# Side-chain swaps in a nanobody against a DUF3293 protein

The nanobody covered a surface made mostly of loops on a DUF3293 domain-containing protein from Betaproteobacteria, where hydrophobic side chains lay among charged ones. All structures and binding changes described here were computed, not measured.

Target sequence: MRAQEVFGDLYQETSYRACLGKSYVDFRVSERSRDQSWFFGNRFVTSWAFISGENPKSIRLTERENEARSRMLLRYLKVINMKYLLGLGIPDSDNWPVESGFFVLNISSIEASRIGRKFRQNAILFFRVLKPVELVWLV

Starting nanobody: QWQLVESGGGLVQAGGSLRLSCTASGFALSTFDTGWYRQTAGNEREWVAFITELGETYYADSVKGRFTISRDNAKNTVYLQMNSLKPEDTAVYYCAAVNPDLRRQSWGQGTPVTVSS

Computed backbone of the complex, before any changes:
Amino acid sequence: MRAQEVFGDLYQETSYRACLGKSYVDFRVSERSRDQSWFFGNRFVTSWAFISGENPKSIRLTERENEARSRMLLRYLKVINMKYLLGLGIPDSDNWPVESGFFVLNISSIEASRIGRKFRQNAILFFRVLKPVELVWLV
Amino acid sequence: QWQLVESGGGLVQAGGSLRLSCTASGFALSTFDTGWYRQTAGNEREWVAFITELGETYYADSVKGRFTISRDNAKNTVYLQMNSLKPEDTAVYYCAAVNPDLRRQSWGQGTPVTVSS
Repeated sequence: MRAQEVFGDLYQETSYRACLGKSYVDFRVSERSRDQSWFFGNRFVTSWAFISGENPKSIRLTERENEARSRMLLRYLKVINMKYLLGLGIPDSDNWPVESGFFVLNISSIEASRIGRKFRQNAILFFRVLKPVELVWLV
Repeated sequence: QWQLVESGGGLVQAGGSLRLSCTASGFALSTFDTGWYRQTAGNEREWVAFITELGETYYADSVKGRFTISRDNAKNTVYLQMNSLKPEDTAVYYCAAVNPDLRRQSWGQGTPVTVSS
């Protein structure tokens, strides 16, 4: 079975939370573009990608293994000098764990996809201002 | 190297108009998303308007119907036409540009606008 057939509903049934200090904003796949550019305050942000390093290929790992993978992703983002917000993938049901990840700011779809593949992810989310939130399959 | 320069600010009476310009050197604004922000003393910058590289525009509710953003690619310049100005529009106005494909972003130094009552 293709990953899209097995996990497609999971992505659709997840809220992706961007952490903004004491507040947050949630996004969902196919959400229509709204005034998202100003949710980031005084940052001029016209694109973002949600990327997690956790549970590669949607194979569940231990909490410790996932923490190590999230630290590796964070170190990589810092090495390539990308700005980011801390984020969470929060499934609607208890059948899948909350995943930690990052909202990488002002990144191209091509570069975001390369990072997702580097961390063996089945998919990432990508947003461009005035467009719907897109689920981008990497497999 | 890469630079944005704002101009066109000044003192104007309420109800008046100004046109701000943001001219780029070192890069082509036609491939960038460009926006206008404004800031009063002691406050965070507030976005005002933006224009995408494809020419799509969007405005803050506080300026809709009064302000128009446009781009002239031949002059490498983005404009903000400000009509029906109010004292609340008094601020330093900044332009910013971003291109994620080039991993570049830039801010101008700002141009002050004062709207007197």

Numbering runs sequentially along each chain, without an antibody scheme. Each trial was built on and compared with the working design, the best variant up to that point.

## Gly35 to Val

Binder Gly35, in CDR1, only grazed target Phe44. The swap to valine gave a large predicted loss and was dropped. No reliable pose emerged, possibly because there was little room for a side chain.

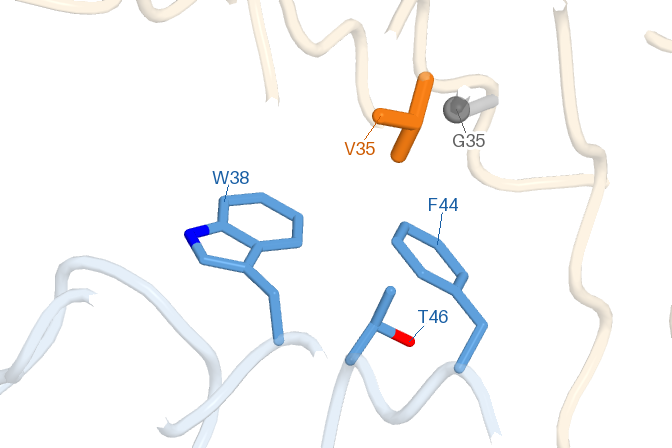
Gly35 to Val near target Trp38, Phe44 and Thr46, with the old residue gray, the new one orange and the target blue. In every panel, a dashed line is a polar contact in that particular model; the text follows the consensus of the predictions, so the two can differ.

## Tyr58 to Trp and Arg103 to Lys

In CDR2, Tyr58 rested against target Asp35 and Leu130. In CDR3, Arg103 hydrogen-bonded to the target's Ile80 backbone and formed a salt bridge with its Glu111. The pair of swaps was inferior by the score. Without a dependable pose, neither could be singled out.

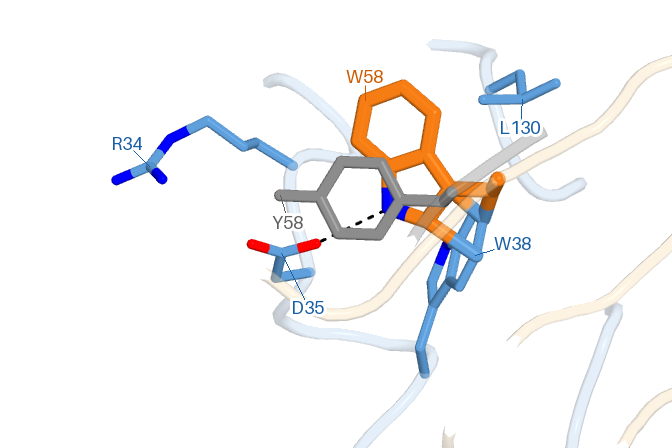
Tyr58 to Trp near target Asp35, Trp38 and Leu130.

## Leu54 to Glu and Gln105 to Glu

CDR2's Leu54 had no steady target contact, while CDR3's Gln105 brushed target Phe44 and Asn106. Together the glutamates brought a large predicted gain and were carried forward.

Glu54 took over binder Glu53's salt bridge to target Arg128, and Glu105 lightly touched target Asn106. Added negative charge probably suited the site's basic residues, though neither swap was tested alone.

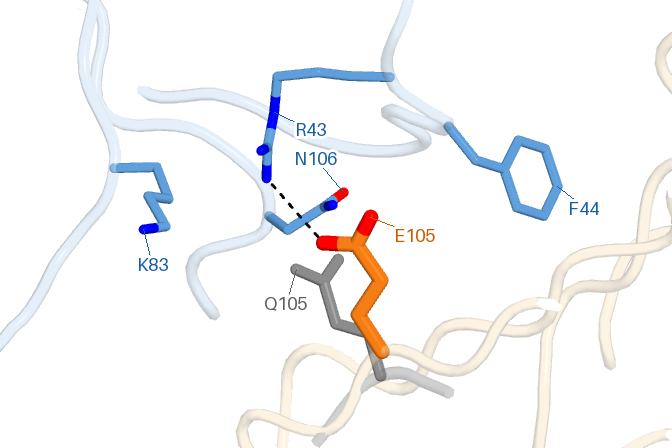
Gln105 to Glu near target Phe44, Lys83 and Asn106.

## Tyr58 to Thr and Arg103 to Tyr

Binder Tyr58 now leaned on target Leu130, and binder Arg103 engaged target Ile80, Met82 and Glu111. This variant was far inferior by the score.

Thr58 kept the Leu130 contact and hydrogen-bonded to target Asp35, but Tyr103 retained only Met82. Contacts also shifted elsewhere, with binder Phe50 leaving target Leu130 and binder Lys64 pairing with target Asp35. The new interactions apparently did not make up for the disruption.

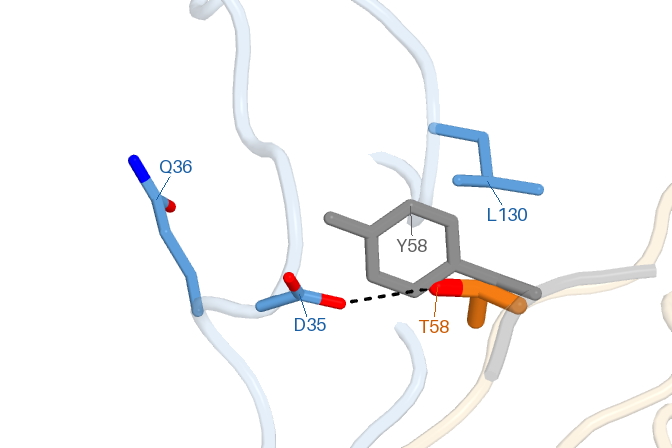
Tyr58 to Thr near target Asp35, Gln36 and Leu130.

## Asp33 to Leu and Ala97 to Tyr

CDR1's Asp33 lay against target Phe44 and Thr46, hydrogen-bonded to the latter and formed a salt bridge with target Arg128. CDR3's Ala97 skimmed Phe44. A large predicted loss followed the two swaps. The binder could not be placed reliably, perhaps because of added bulk at either position.

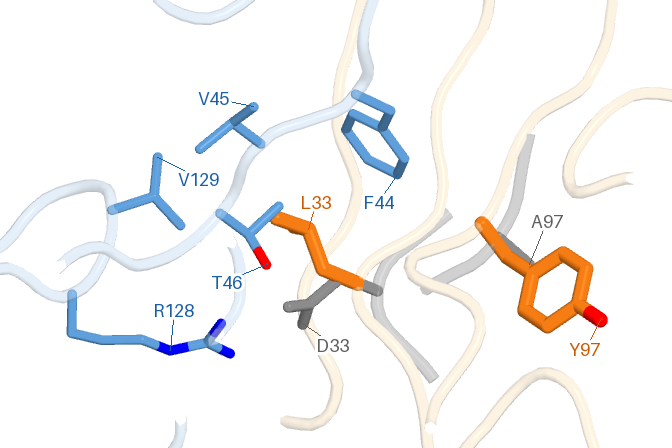
Asp33 to Leu and Ala97 to Tyr, laid onto the earlier design's pose, near target Phe44, Thr46 and Arg128.

## Phe50 to Glu

Phe50, in CDR2, sat against target Phe44, Val129 and Leu130. Glutamate there was inferior by the score. The binder adopted a different pose, with Glu50 forming salt bridges to target Arg114 and Lys118. A charge was probably unwelcome on the hydrophobic patch that the ring had covered.

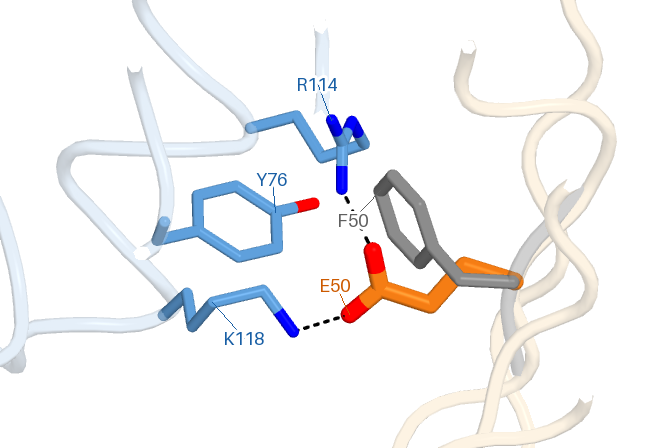
Phe50 to Glu near target Tyr76, Arg114 and Lys118, with the earlier binder laid onto the variant's pose.

## Asp33 to Leu

This trial changed only binder Asp33, the partner of target Phe44, Thr46 and Arg128. The predicted loss was large, and no trustworthy pose was found. Leucine was thus enough to do harm without Tyr97, possibly because its bulk fitted poorly beside Thr46.

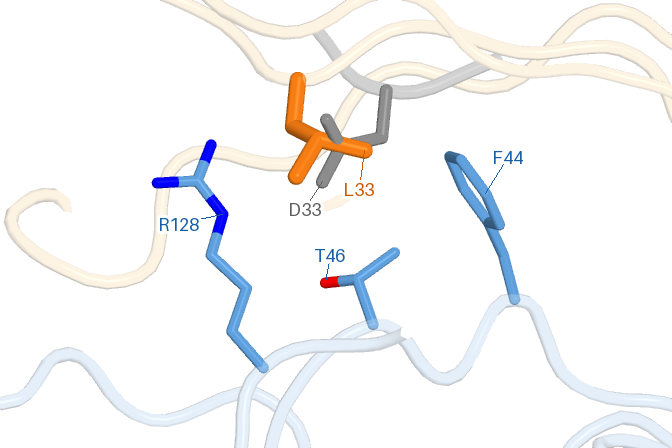
Asp33 to Leu near target Phe44, Thr46 and Arg128.

## Gly35 to Ile and Ala96 to Asp

Binder Gly35 just reached target Phe44, and CDR3's Ala96 nestled against the same ring. By the score, the double swap was far inferior. Its pose was uncertain. Crowding by isoleucine and burial of the aspartate's charge were both plausible causes.

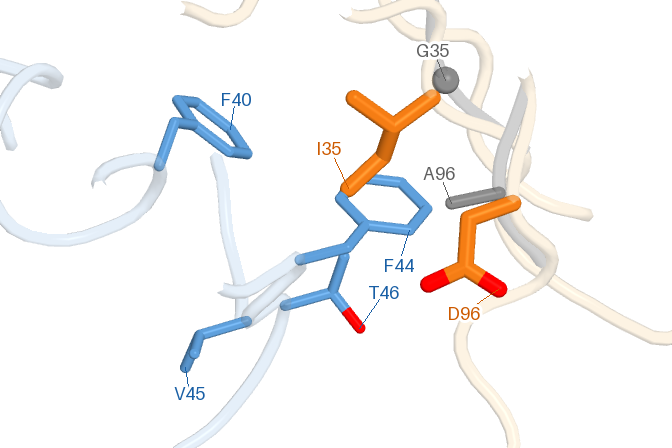
Ala96 to Asp and Gly35 to Ile, laid onto the earlier design's pose, near target Phe40, Phe44 and Thr46.

## Ala96 to Phe

Binder Ala96, which met target Phe44 with just a methyl side chain, received an aromatic ring. The result was a large predicted loss, with no convincing pose. The space beside Phe44 was likely too tight for a second ring.

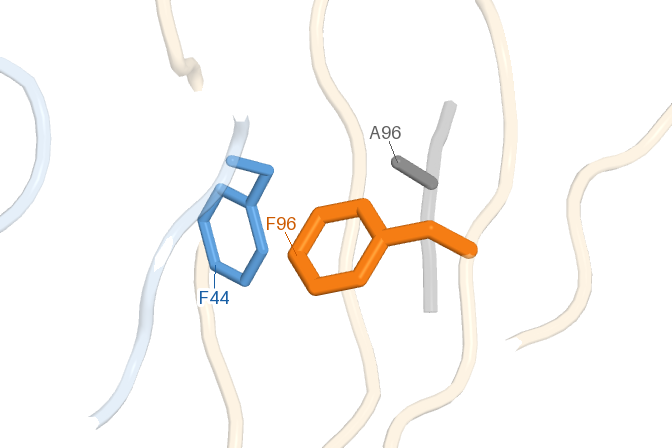
Ala96 to Phe near target Phe44.

## Asp33 to Val and Thr34 to Val

Binder Asp33 still held its polar links to target Thr46 and Arg128, and its CDR1 neighbor Thr34 grazed target Phe44. The two valines were superior by the score and entered the working design.

Val33 rested on Thr46 without those links, Val34 still grazed Phe44, and binder Glu53 regained its salt bridge to Arg128. Valine, shorter than leucine, may have fitted better while CDR2 satisfied the arginine's charge. The two swaps' contributions were not separated.

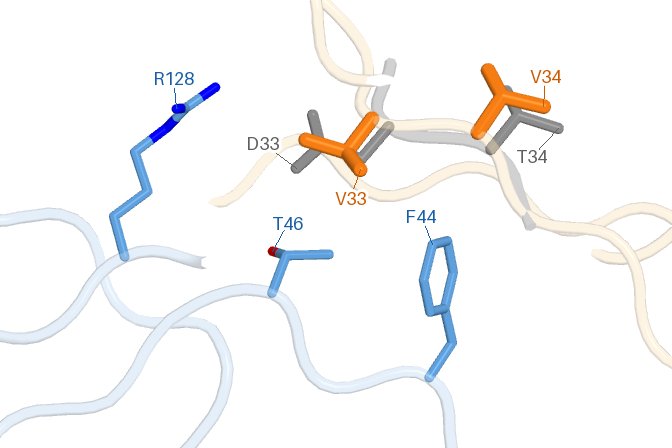
Asp33 to Val and Thr34 to Val near target Phe44, Thr46 and Arg128.

## Arg103 to Tyr

Binder Arg103 spanned the target's Ile80 backbone, Met82 and Glu111. On its own, the swap to tyrosine caused a large predicted loss. No pose was well supported. A rigid, neutral ring probably fitted badly where the flexible arginine had lain, and it could not replace the salt bridge.

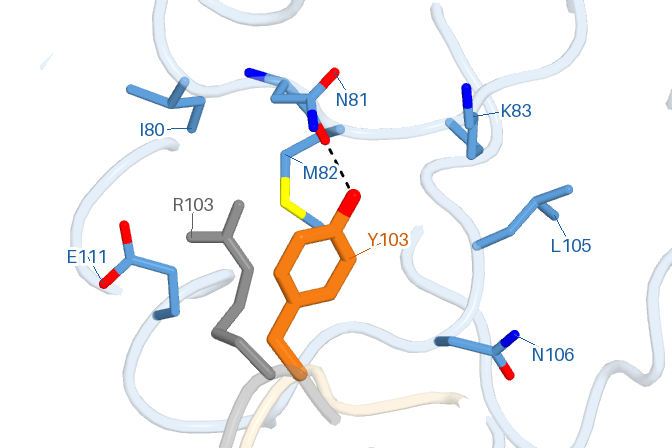
Arg103 to Tyr near target Ile80, Met82 and Glu111.

## Tyr58 to Asn and Arg103 to Asn

Asparagine replaced both binder Tyr58, which touched target Leu130, and binder Arg103, which reached target Ile80, Met82 and Glu111. Predicted binding was essentially unchanged, and the working design stayed.

Asn58 kept the Leu130 contact, Asn103 only brushed Met82, and binder Arg45 gained a hydrogen bond to the backbone of target Asn42. Either the arginine's links at 103 were dispensable, or changes elsewhere offset their loss.

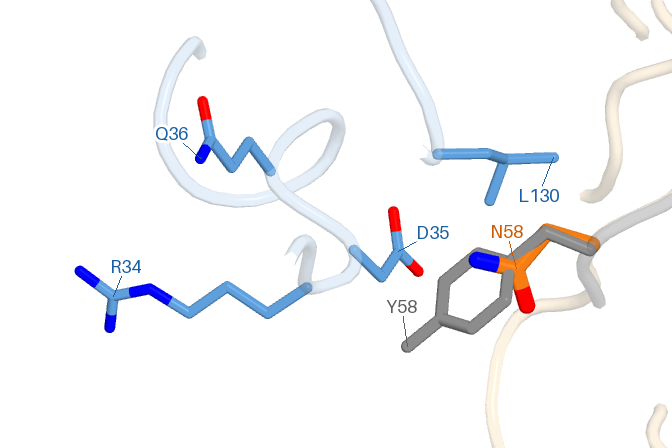
Tyr58 to Asn near target Asp35, Gln36 and Leu130.

## Glu53 to Tyr and Arg103 to Asn

Both binder residues formed salt bridges, Glu53 with target Arg128 and Arg103 with target Glu111. Swapping them left the design far inferior by the score and without a reliable pose. Since Asn103 had been tolerated alongside Asn58, suspicion fell on Tyr53, or on removing both bridges together.

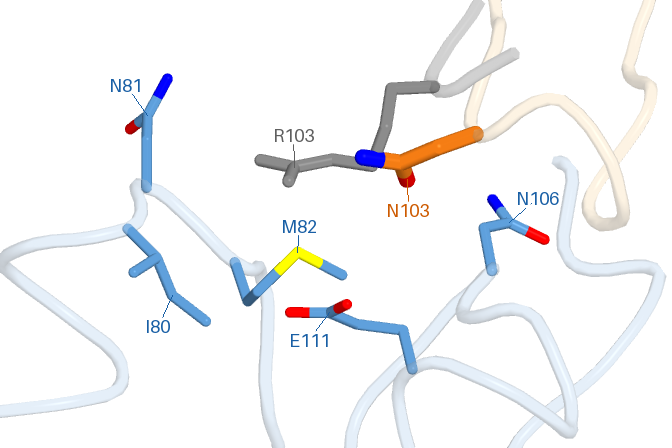
Arg103 to Asn near target Ile80, Met82 and Glu111.

## Tyr58 to Ala

Binder Tyr58, lying against target Leu130, was trimmed to alanine. This yielded a predicted gain and was kept. Ala58 made only glancing contact with Leu130, so the contacts did not explain the improvement.

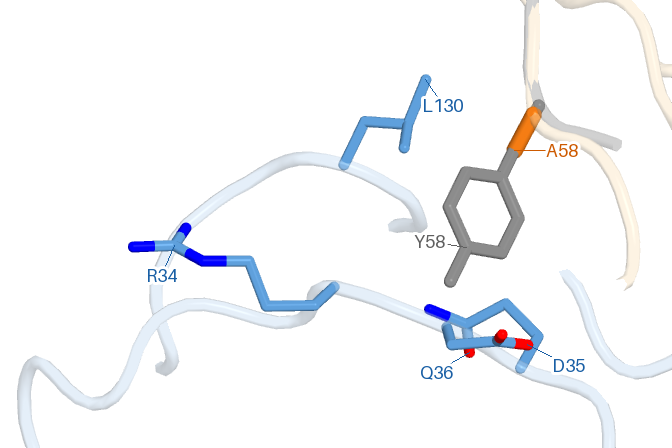
Tyr58 to Ala near target Asp35, Gln36 and Leu130.

## Phe50 to Trp

Binder Phe50 covered target Phe44, Val129 and Leu130. Enlarging it to tryptophan led to a large predicted loss. Trp50 kept Phe44 and Val129 but lost Leu130, while binder Val33 picked up Phe44. The patch seemed to select for shape as well as hydrophobicity.

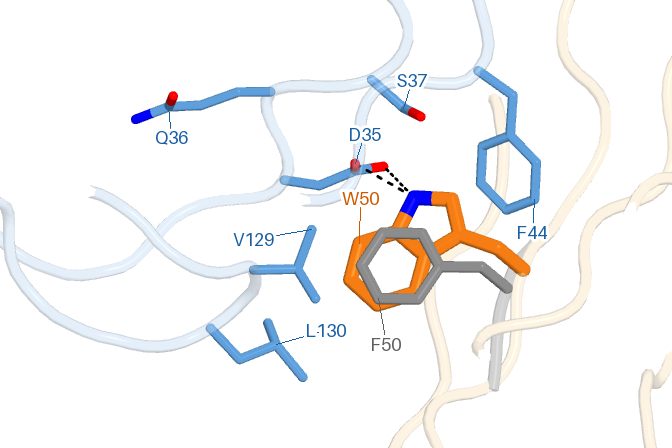
Phe50 to Trp near target Phe44, Val129 and Leu130.

## The final design and what the target favored

The best design carried Asp33 to Val, Thr34 to Val, Leu54 to Glu, Tyr58 to Ala and Gln105 to Glu. It was far superior to the start by the score, and its interface was modelled with confidence.

Final nanobody: QWQLVESGGGLVQAGGSLRLSCTASGFALSTFVVGWYRQTAGNEREWVAFITEEGETAYADSVKGRFTISRDNAKNTVYLQMNSLKPEDTAVYYCAAVNPDLRRESWGQGTPVTVSS

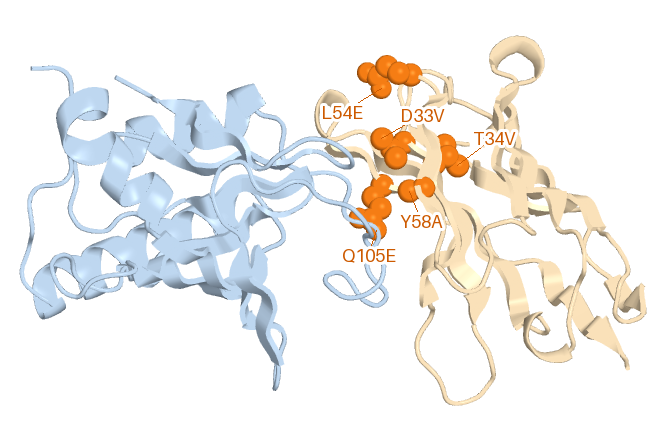
The whole final complex, with the target pale blue, the binder pale orange and side chains that differ from the start as orange spheres.

The predictions favored a close hydrophobic fit around target Phe44, supplied by binder Tyr37, Phe50, Ala96, Val98 and Trp107. Phenylalanine was preferred at binder position 50, where it also reached target Val129 and Leu130. Small residues did best at binder positions 35, 58 and 96, and valine at 33, introduced with Val34, suited target Thr46.

Around that core, the predictions favored complementary charges. Binder Glu53 and Glu54 paired with target Arg128, binder Glu56 with target Lys131, binder Glu105 with target Lys83, and binder Arg103 with target Glu111, though these pairs were not shown to be individually essential.

On the binder, the predictions argued against enlarging Gly35 or Ala96, and against leucine at 33, glutamate or tryptophan at 50, and tyrosine at 103.